# Designing a nanobody against a helix-turn-helix regulator

The target is a helix-turn-helix transcriptional regulator from Burkholderiaceae, possibly a single domain of the full protein.

Target sequence: MNSNDDDALGALEMRMRAIVAENIRAARARRALSQDEMAELAGVHRNYLGSIEREQRNISIESLCKLALALGCEPFELLQTDFTPRRQ

Starting nanobody (VHH): QVQLVESGGGLVQAGGSLRLSCVVSGSFSVIVIMGWYRQAPGKQRELVAAITGGGRLNYVDSVKGRFTISKDNAKKTVYLQMNSLKPEDTADYFCNLIVYSGGPLDVWGQGTQVTVSS

Folding the sequences together gives this model.
């Protein structure tokens, strides 16, 4: 059984994975980019992006910045719960 | 602050060629991604071609071998050379830049119409 600190960490990580995944999916869709196109433009592996969007992987700071640059937004915007994707 | 001016669209016969230009003006530090998108009537906008500041290229499959994206950094201009045009290429073509200027900015042009007659 995990300690209270381990339970809180896991819950926070799950929530952040979901926020990041939703924001990336929404921003990519508004630009009409496939996962393959997005990954190519951002310089990340397509399977890695897919894993992030399925909430199956923690995103590195490096990858967060690469994706934010390719989407034309600040990295912190991809961490917000009320993110509005930038222009299509 | 940053503006795009597109030109080069028009009416052309199938098999013909057109060259689209997108001139970038205003102040920014670096261009991150330069791209052309297109939107045909009743369809969603799609990426046609893009080039990153580092030179990575992406083309939609339907234009590979026929279209070439290029840039002239001195003129701050992005080009799309469109050869062997087909009626299916008929669309509004939009220049898109992602630039860094104190932060990333996503900038779009007004579009230029390309009509390919059979």
């Amino acid at each position: 059984m995990n300690s209270n600190d381990d339970d809180a960490l896991g819950a926070l990580e799950m929530r952040m994975r979901a926020i990041v995944a939703e924001n990336i999916r929404a921003a990519r869709a508004r630009r009409a980019l496939s996962q393959d196109e997005m990954a190519e433009l951002a310089g990340v592996h397509r399977n890695y992006l897919g894993s992030i969007e399925r909430e199956q992987r923690n995103i590195s700071i490096e990858s967060l910045c690469k994706l934010a640059l390719a989407l034309g937004c600040e990295p912190f915007e991809l961490l917000q719960t009320d993110f509005t994707p930038r222009r299509q | 602050q940053v503006q795009l001016v597109e030109s080069g669209g028009g009416l052309v016969q199938a098999g013909g060629s057109l060259r689209l230009s997108c001139v970038v003006s205003g102040s920014f530090s670096v261009i991150v991604i330069m791209g052309w998108y297109r939107q045909a009537p009743g369809k969603q906008r799609e990426l046609v071609a893009a080039i990153t500041g580092g030179g990575r290229l992406n083309y939609v499959d339907s234009v590979k071998g026929r279209f070439t994206i290029s840039k002239d950094n001195a003129k701050k201009t992005v080009y799309l050379q469109m050869n062997s045009l087909k009626p299916e290429d008929t669309a509004d073509y939009f220049c898109n830049l992602i630039v860094y200027s104190g932060g990333p900015l996503d900038v779009w042009g007004q579009g230029t119409q390309v009509t390919v007659s059979s």

The target's site combines helical residues (R31, E37, E40, L41 and L69 to L71) with loop residues (L33 and G72 to E74). The binder meets it with all three CDR loops and part of its framework. Numbering is sequential along each chain and follows no antibody scheme.

All structures and binding outcomes here are computed predictions, and none has been measured. Each variant is built on the baseline, the leading design at that point, and compared with it. Replacements are always in the binder.

## 1. What do I98M, Y100Q and G103I do together?

In the binder's CDR3, I98 rests against target A70, L71 and G72, Y100 meets L69, and G103 grazes E74. The calculation strongly disfavors this variant and cannot place it reliably. Disturbed nonpolar packing is a possible cause, but no single replacement can be blamed.

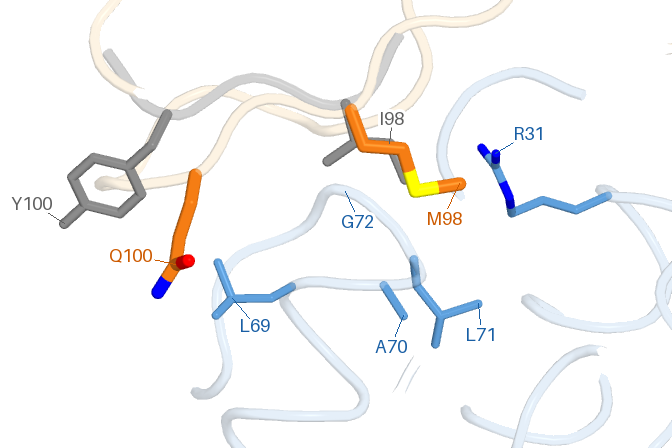
I98M and Y100Q laid onto the baseline pose near target R31 and L69 to G72, with old side chains gray, new ones orange and target residues blue. Throughout, dashed lines are the polar contacts of just the one model drawn; a bond that most other predictions lack is treated as absent in the text.

## 2. What follows from G102Y?

Binder G102, in CDR3, only brushes target E74. Tyrosine here is disfavored, and the binding arrangement becomes uncertain. With little contact to lose, the cost may lie in loop shape, since glycine allows backbone angles that other residues resist.

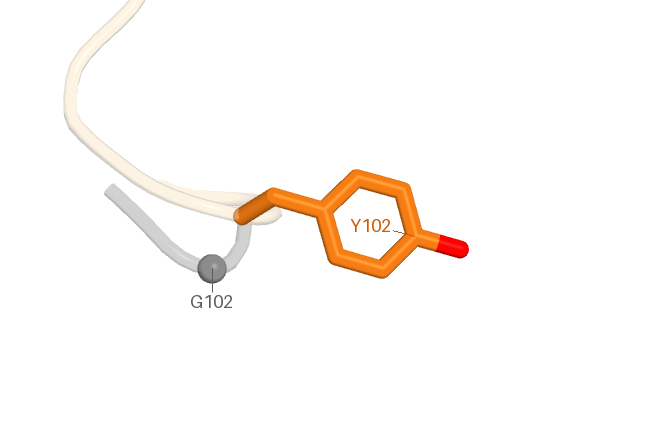
G102Y, with no target residue near enough to draw.

## 3. How do I33Y, N96S and G103Y fare?

CDR1 residue I33 sits against target L41 and A70. In CDR3, N96 hydrogen-bonds to target R31 and G103 skims E74. The combination is heavily disfavored, with no dependable model of the complex. Tyrosine could crowd either position and serine might fall short of R31, but these effects cannot be separated.

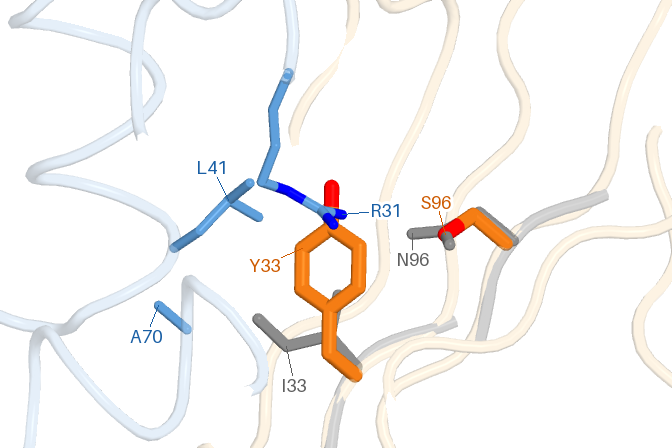
I33Y and N96S laid onto the baseline pose, with target R31, L41 and A70.

## 4. What happens with R56Y, L57W and L105F?

In CDR2, R56 hydrogen-bonds to the backbone of target E40, which L57 lightly touches. CDR3 residue L105 grazes target G72. The calculation comes down firmly against this set and finds no trustworthy placement. The added aromatic rings may be hard to accommodate, though the contacts single out none of them.

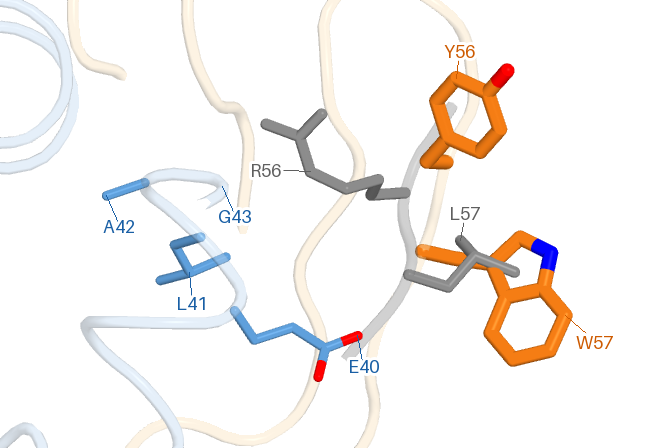
R56Y and L57W laid onto the baseline pose, beside target E40 to G43.

## 5. What does T52I change?

Binder T52, in CDR2, makes only marginal contact with target L41. Isoleucine is favored by the calculation, and T52I enters the baseline. The new side chain lies against both E40 and L41, while binder R56 gains a salt bridge to E40. Isoleucine keeps threonine's branched shape but trades the hydroxyl for more hydrocarbon, which probably suits the neighboring leucine.

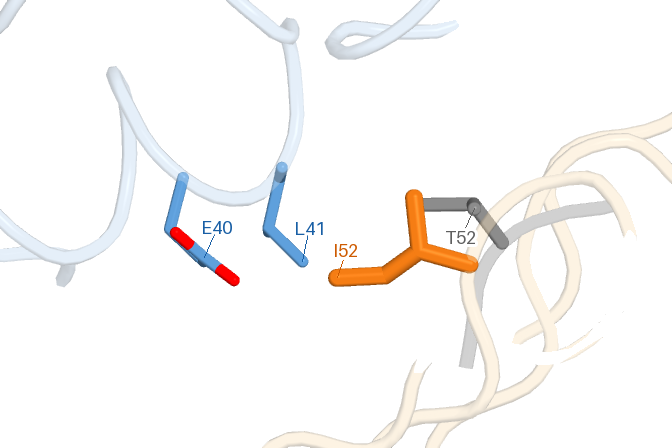
T52I beside target E40 and L41.

## 6. What is the effect of I33G?

Binder I33 supplies CDR1's contact with target L41 and A70. Glycine is strongly disfavored, leaving the nanobody without a well-defined position. Removing the side chain likely leaves a gap against these nonpolar residues and may also loosen the binder locally.

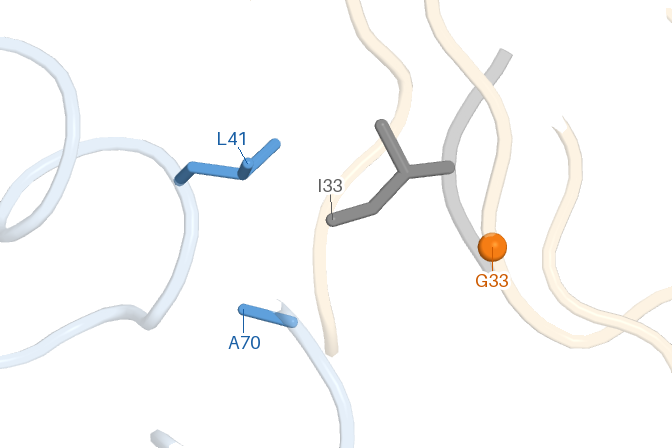
I33G with target L41 and A70.

## 7. How do R56S, N96Y and I98Q behave?

Binder R56 now holds target E40 through packing, a hydrogen bond and a salt bridge. N96 bonds to target R31, and I98 covers A70 and G72. This variant is disfavored by a wide margin, and its docking is unresolved. Charge, size and polarity change at once, so the cause stays open.

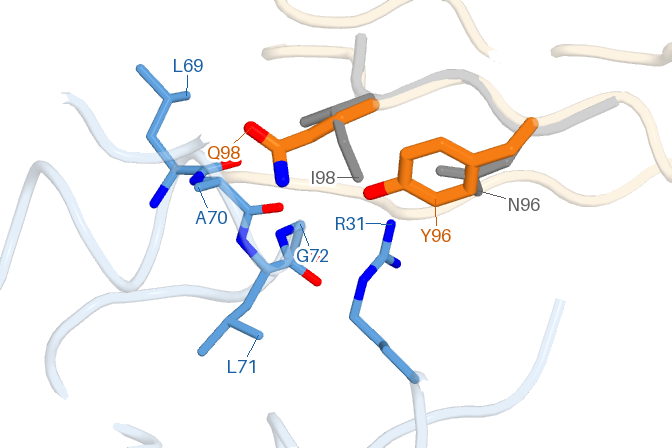
I98Q and N96Y laid onto the baseline pose, near target R31 and L69 to G72.

## 8. What does I98Y do alone?

Binder I98 lies against target A70 and G72, where a helix gives way to a loop. The calculation strongly disfavors tyrosine and yields no reliable complex. Alanine and glycine let a partner come close to the backbone, so a long, rigid ring may not fit the available space.

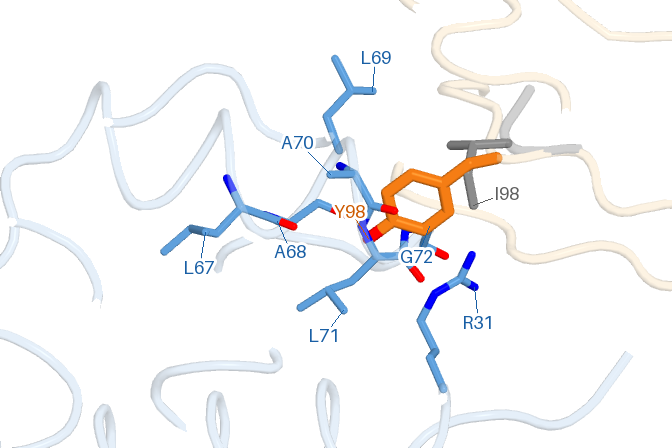
I98Y laid onto the baseline pose, with target R31 and L67 to G72.

## 9. How does I98L compare?

The same binder isoleucine, next to target A70 and G72, becomes its isomer. Leucine is also heavily disfavored, with no settled binding geometry. Because size and hydrophobicity hardly change, shape is the likely issue: isoleucine branches at the beta carbon, which none of the alternatives tried here does.

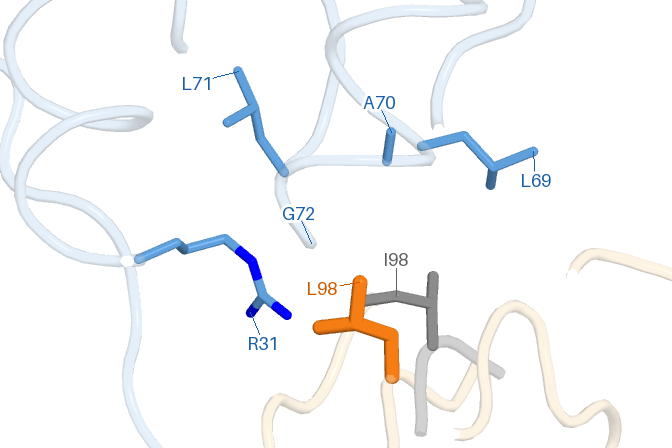
I98L near target R31 and L69 to G72.

## 10. What comes of G53S, R56N and V99I?

Binder G53 in CDR2 and V99 in CDR3 have no lasting target contact, whereas R56 is salt-bridged and hydrogen-bonded to E40. The calculation is essentially indifferent, so the baseline stays. None of the new residues engages the target steadily. The R56 interactions therefore seem dispensable, unless the other replacements compensate for their loss.

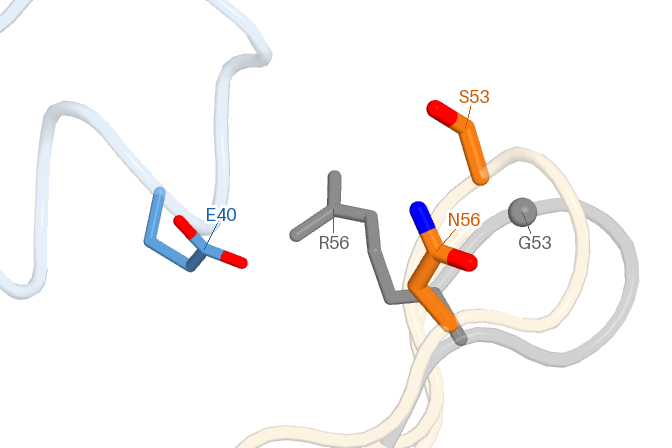
R56N and G53S, with target E40.

## 11. What results from N58L, I98F and D106M?

CDR2 residue N58 rests on target E40. In CDR3, I98 meets A70 and G72, while D106 touches G72 and forms a salt bridge with R31. The set is sharply disfavored, and no convincing placement emerges. Losing the charge pair could matter, but the sensitivity of position 98 might be explanation enough.

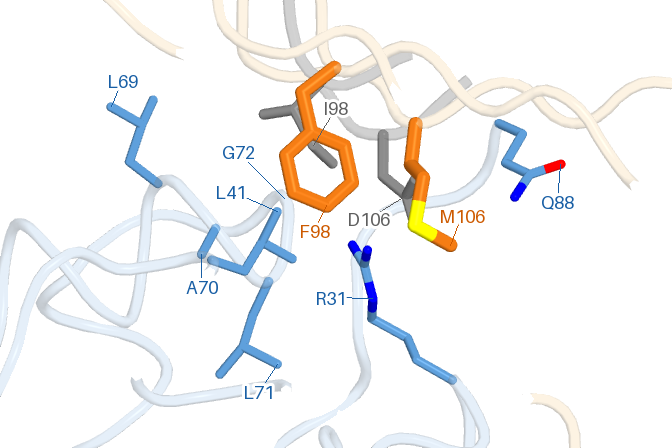
D106M and I98F among target R31, L41, L69 to G72 and Q88.

## 12. What does N58Y do?

Binder N58 contacts the target only at E40. The calculation favors tyrosine, and N58Y joins T52I in the baseline. Y58 lies along both E37 and E40 and hydrogen-bonds to E37. Tyrosine plausibly suits this acidic helix face because its ring can cover the glutamates' hydrocarbon stems while its hydroxyl offers a polar partner.

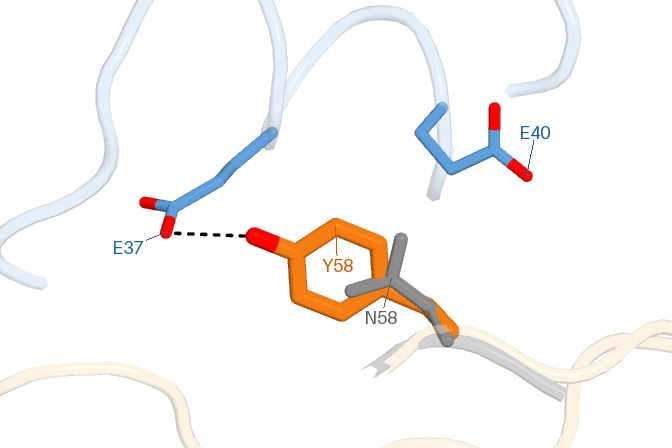
N58Y with target E37 and E40.

## 13. What happens with G103P?

Binder G103 sits in CDR3, just within reach of target E74. Proline is strongly disfavored in this variant. The nanobody adopts a different pose, and P103 has no persistent target contact. Placing proline directly before binder P104 may lock the loop into an unsuitable shape.

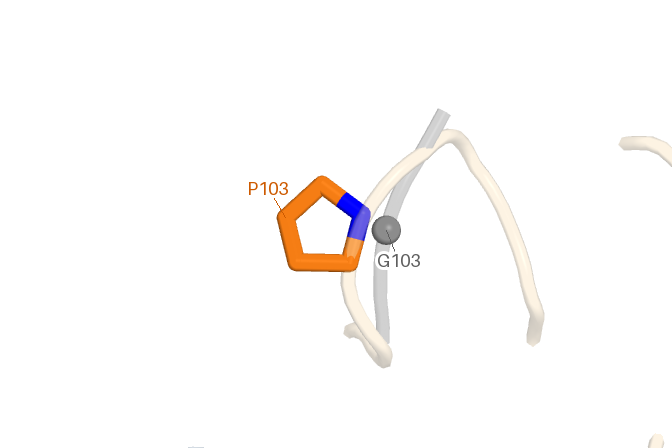
G103P with the baseline binder laid onto the variant's pose and no target residue close enough to draw.

## 14. How does I33F fare?

Binder I33 spans target L41 and A70. Phenylalanine is disfavored by a large margin. It keeps L41 but loses A70, and other contacts shift: binder L47 leaves E37, I52 leaves E40, and the R56 salt bridge breaks. Binder Y37 and R45 gain hydrogen bonds to the backbone of target R31 and R30, respectively, and I98 reaches R31, evidently without making up the loss. Together with I33G, this suggests a space closely matched to isoleucine.

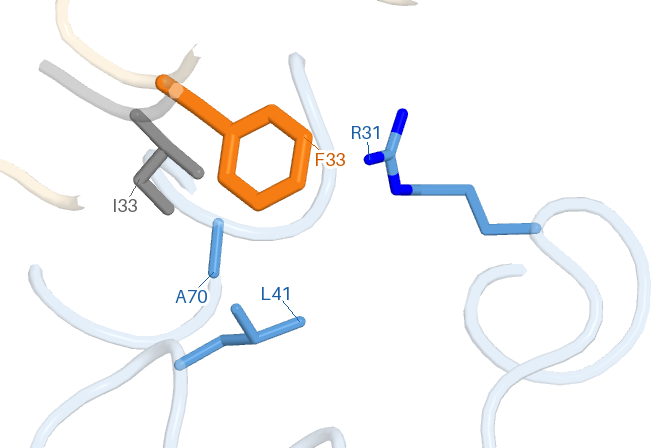
I33F near target R31, L41 and A70.

## 15. What do R56K, V99G and P104V do together?

Binder R56 bonds to target E40, V99 has no steady partner, and CDR3 residue P104 lies across target L69, G72, C73 and E74. This variant is neither favored nor disfavored, and is not kept. K56 preserves the salt bridge but not the backbone hydrogen bond. V104 retains proline's contacts and adds a backbone hydrogen bond to E74. Binder D106 gains contact with G72 while I52 loses E40, so gains and losses may cancel.

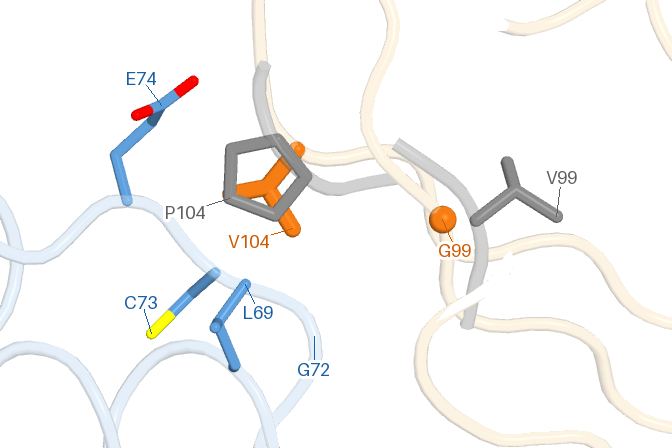
P104V and V99G, with target L69 and G72 to E74.

## 16. What is the effect of L105M?

Binder L105, in CDR3, only skims target G72. The calculation shows no real preference, and leucine stays. Methionine makes the same glancing contact, so exchanging these nonpolar side chains probably changes little at the interface.

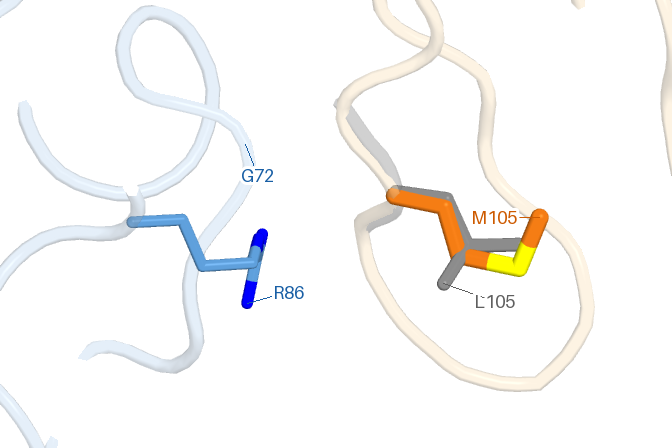
L105M with target G72 and R86.

## 17. What follows from Y58V?

Binder Y58 covers target E37 and E40 and hydrogen-bonds to E37. Valine is disfavored by the calculation. It touches E40 and L41 but, like the original asparagine, misses E37. Binder Q44 gains contact with target A32, while the I52–E40 and P104–L69 contacts and the R56 salt bridge disappear. Reaching E37 thus looks like an important part of tyrosine's advantage.

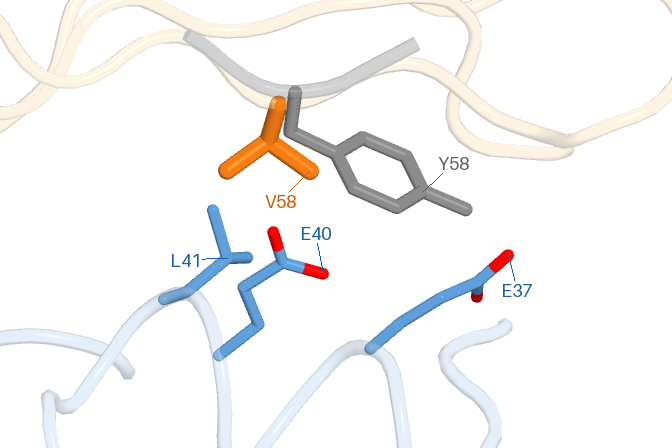
Y58V beside target E37, E40 and L41.

## 18. How do I31V, G103P and P104V behave?

Binder I31, in CDR1, makes no steady target contact. G103 brushes target E74, and P104 covers L69 and G72 to E74. The calculation favors this combination, and all three replacements pass into the baseline.

V31 stays clear of the target and P103 only grazes E74. V104 keeps the earlier packing and again forms a backbone hydrogen bond to E74, plausibly using the amide hydrogen that proline lacks. Binder R45 gains a hydrogen bond to the backbone of target R30, and D106 gains contact with G72. Since G103P alone is strongly disfavored, proline may suit position 103 only once it leaves 104. No replacement can take sole credit, and I31V may contribute.

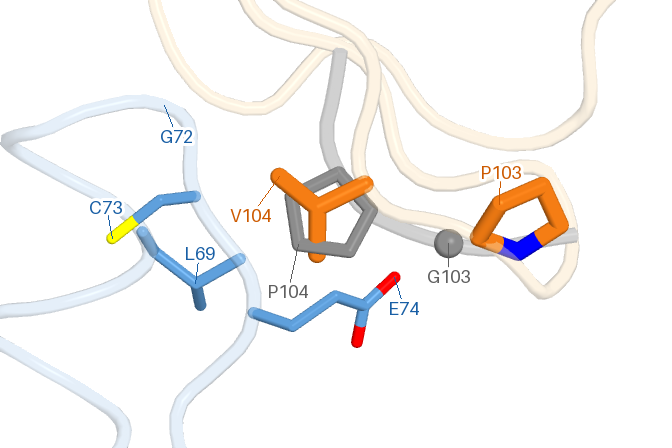
P104V and G103P against target L69 and G72 to E74.

## 19. What does L105E change?

In this baseline, binder L105 has no sustained target contact. Glutamate leaves the calculated outcome about level and is not adopted. E105 finds no steady partner either, which likely explains why the added charge matters so little.

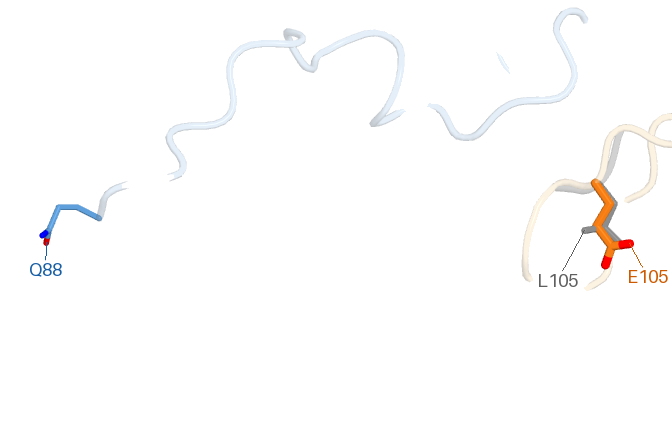
L105E with target Q88.

## The resulting design

The best design overall is variant 18, carrying I31V, T52I, N58Y, G103P and P104V. The calculation strongly favors it over the starting nanobody, although its predicted interface is only moderately confident.

Final sequence: QVQLVESGGGLVQAGGSLRLSCVVSGSFSVVVIMGWYRQAPGKQRELVAAIIGGGRLYYVDSVKGRFTISKDNAKKTVYLQMNSLKPEDTADYFCNLIVYSGPVLDVWGQGTQVTVSS

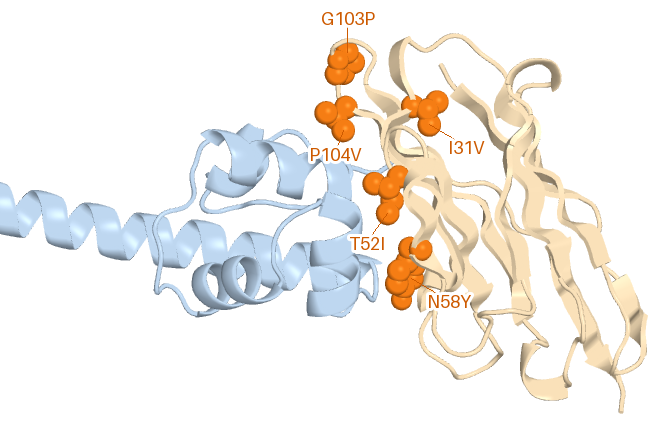
The whole final complex, with the target pale blue, the binder pale orange and side chains that differ from the start as orange spheres.

## What this target wants from a binder

The predictions favor closely fitted nonpolar side chains against target L41, A70 and G72. Isoleucine is preferred at binder 33 and 98 over the alternatives tested alone, and over threonine at 52. Along target E37 and E40, they favor tyrosine at 58, which offers both packing and a hydrogen bond. R56 pairs with E40 in the model but appears replaceable.

Target R31 is met by hydrogen bonds from binder Y37 and N96 and a salt bridge from D106. These polar partners are reasonable to keep, although none is tested alone. Near target L69 and G72 to E74, the predictions favor P103 with V104, taken as a set with V31. Position 105 tolerates methionine or glutamate with no predicted gain.

The predictions argue against removing the side chain at 33 or making it aromatic, putting leucine or tyrosine at 98, shortening Y58 to valine, placing tyrosine at 102, and having prolines at both 103 and 104.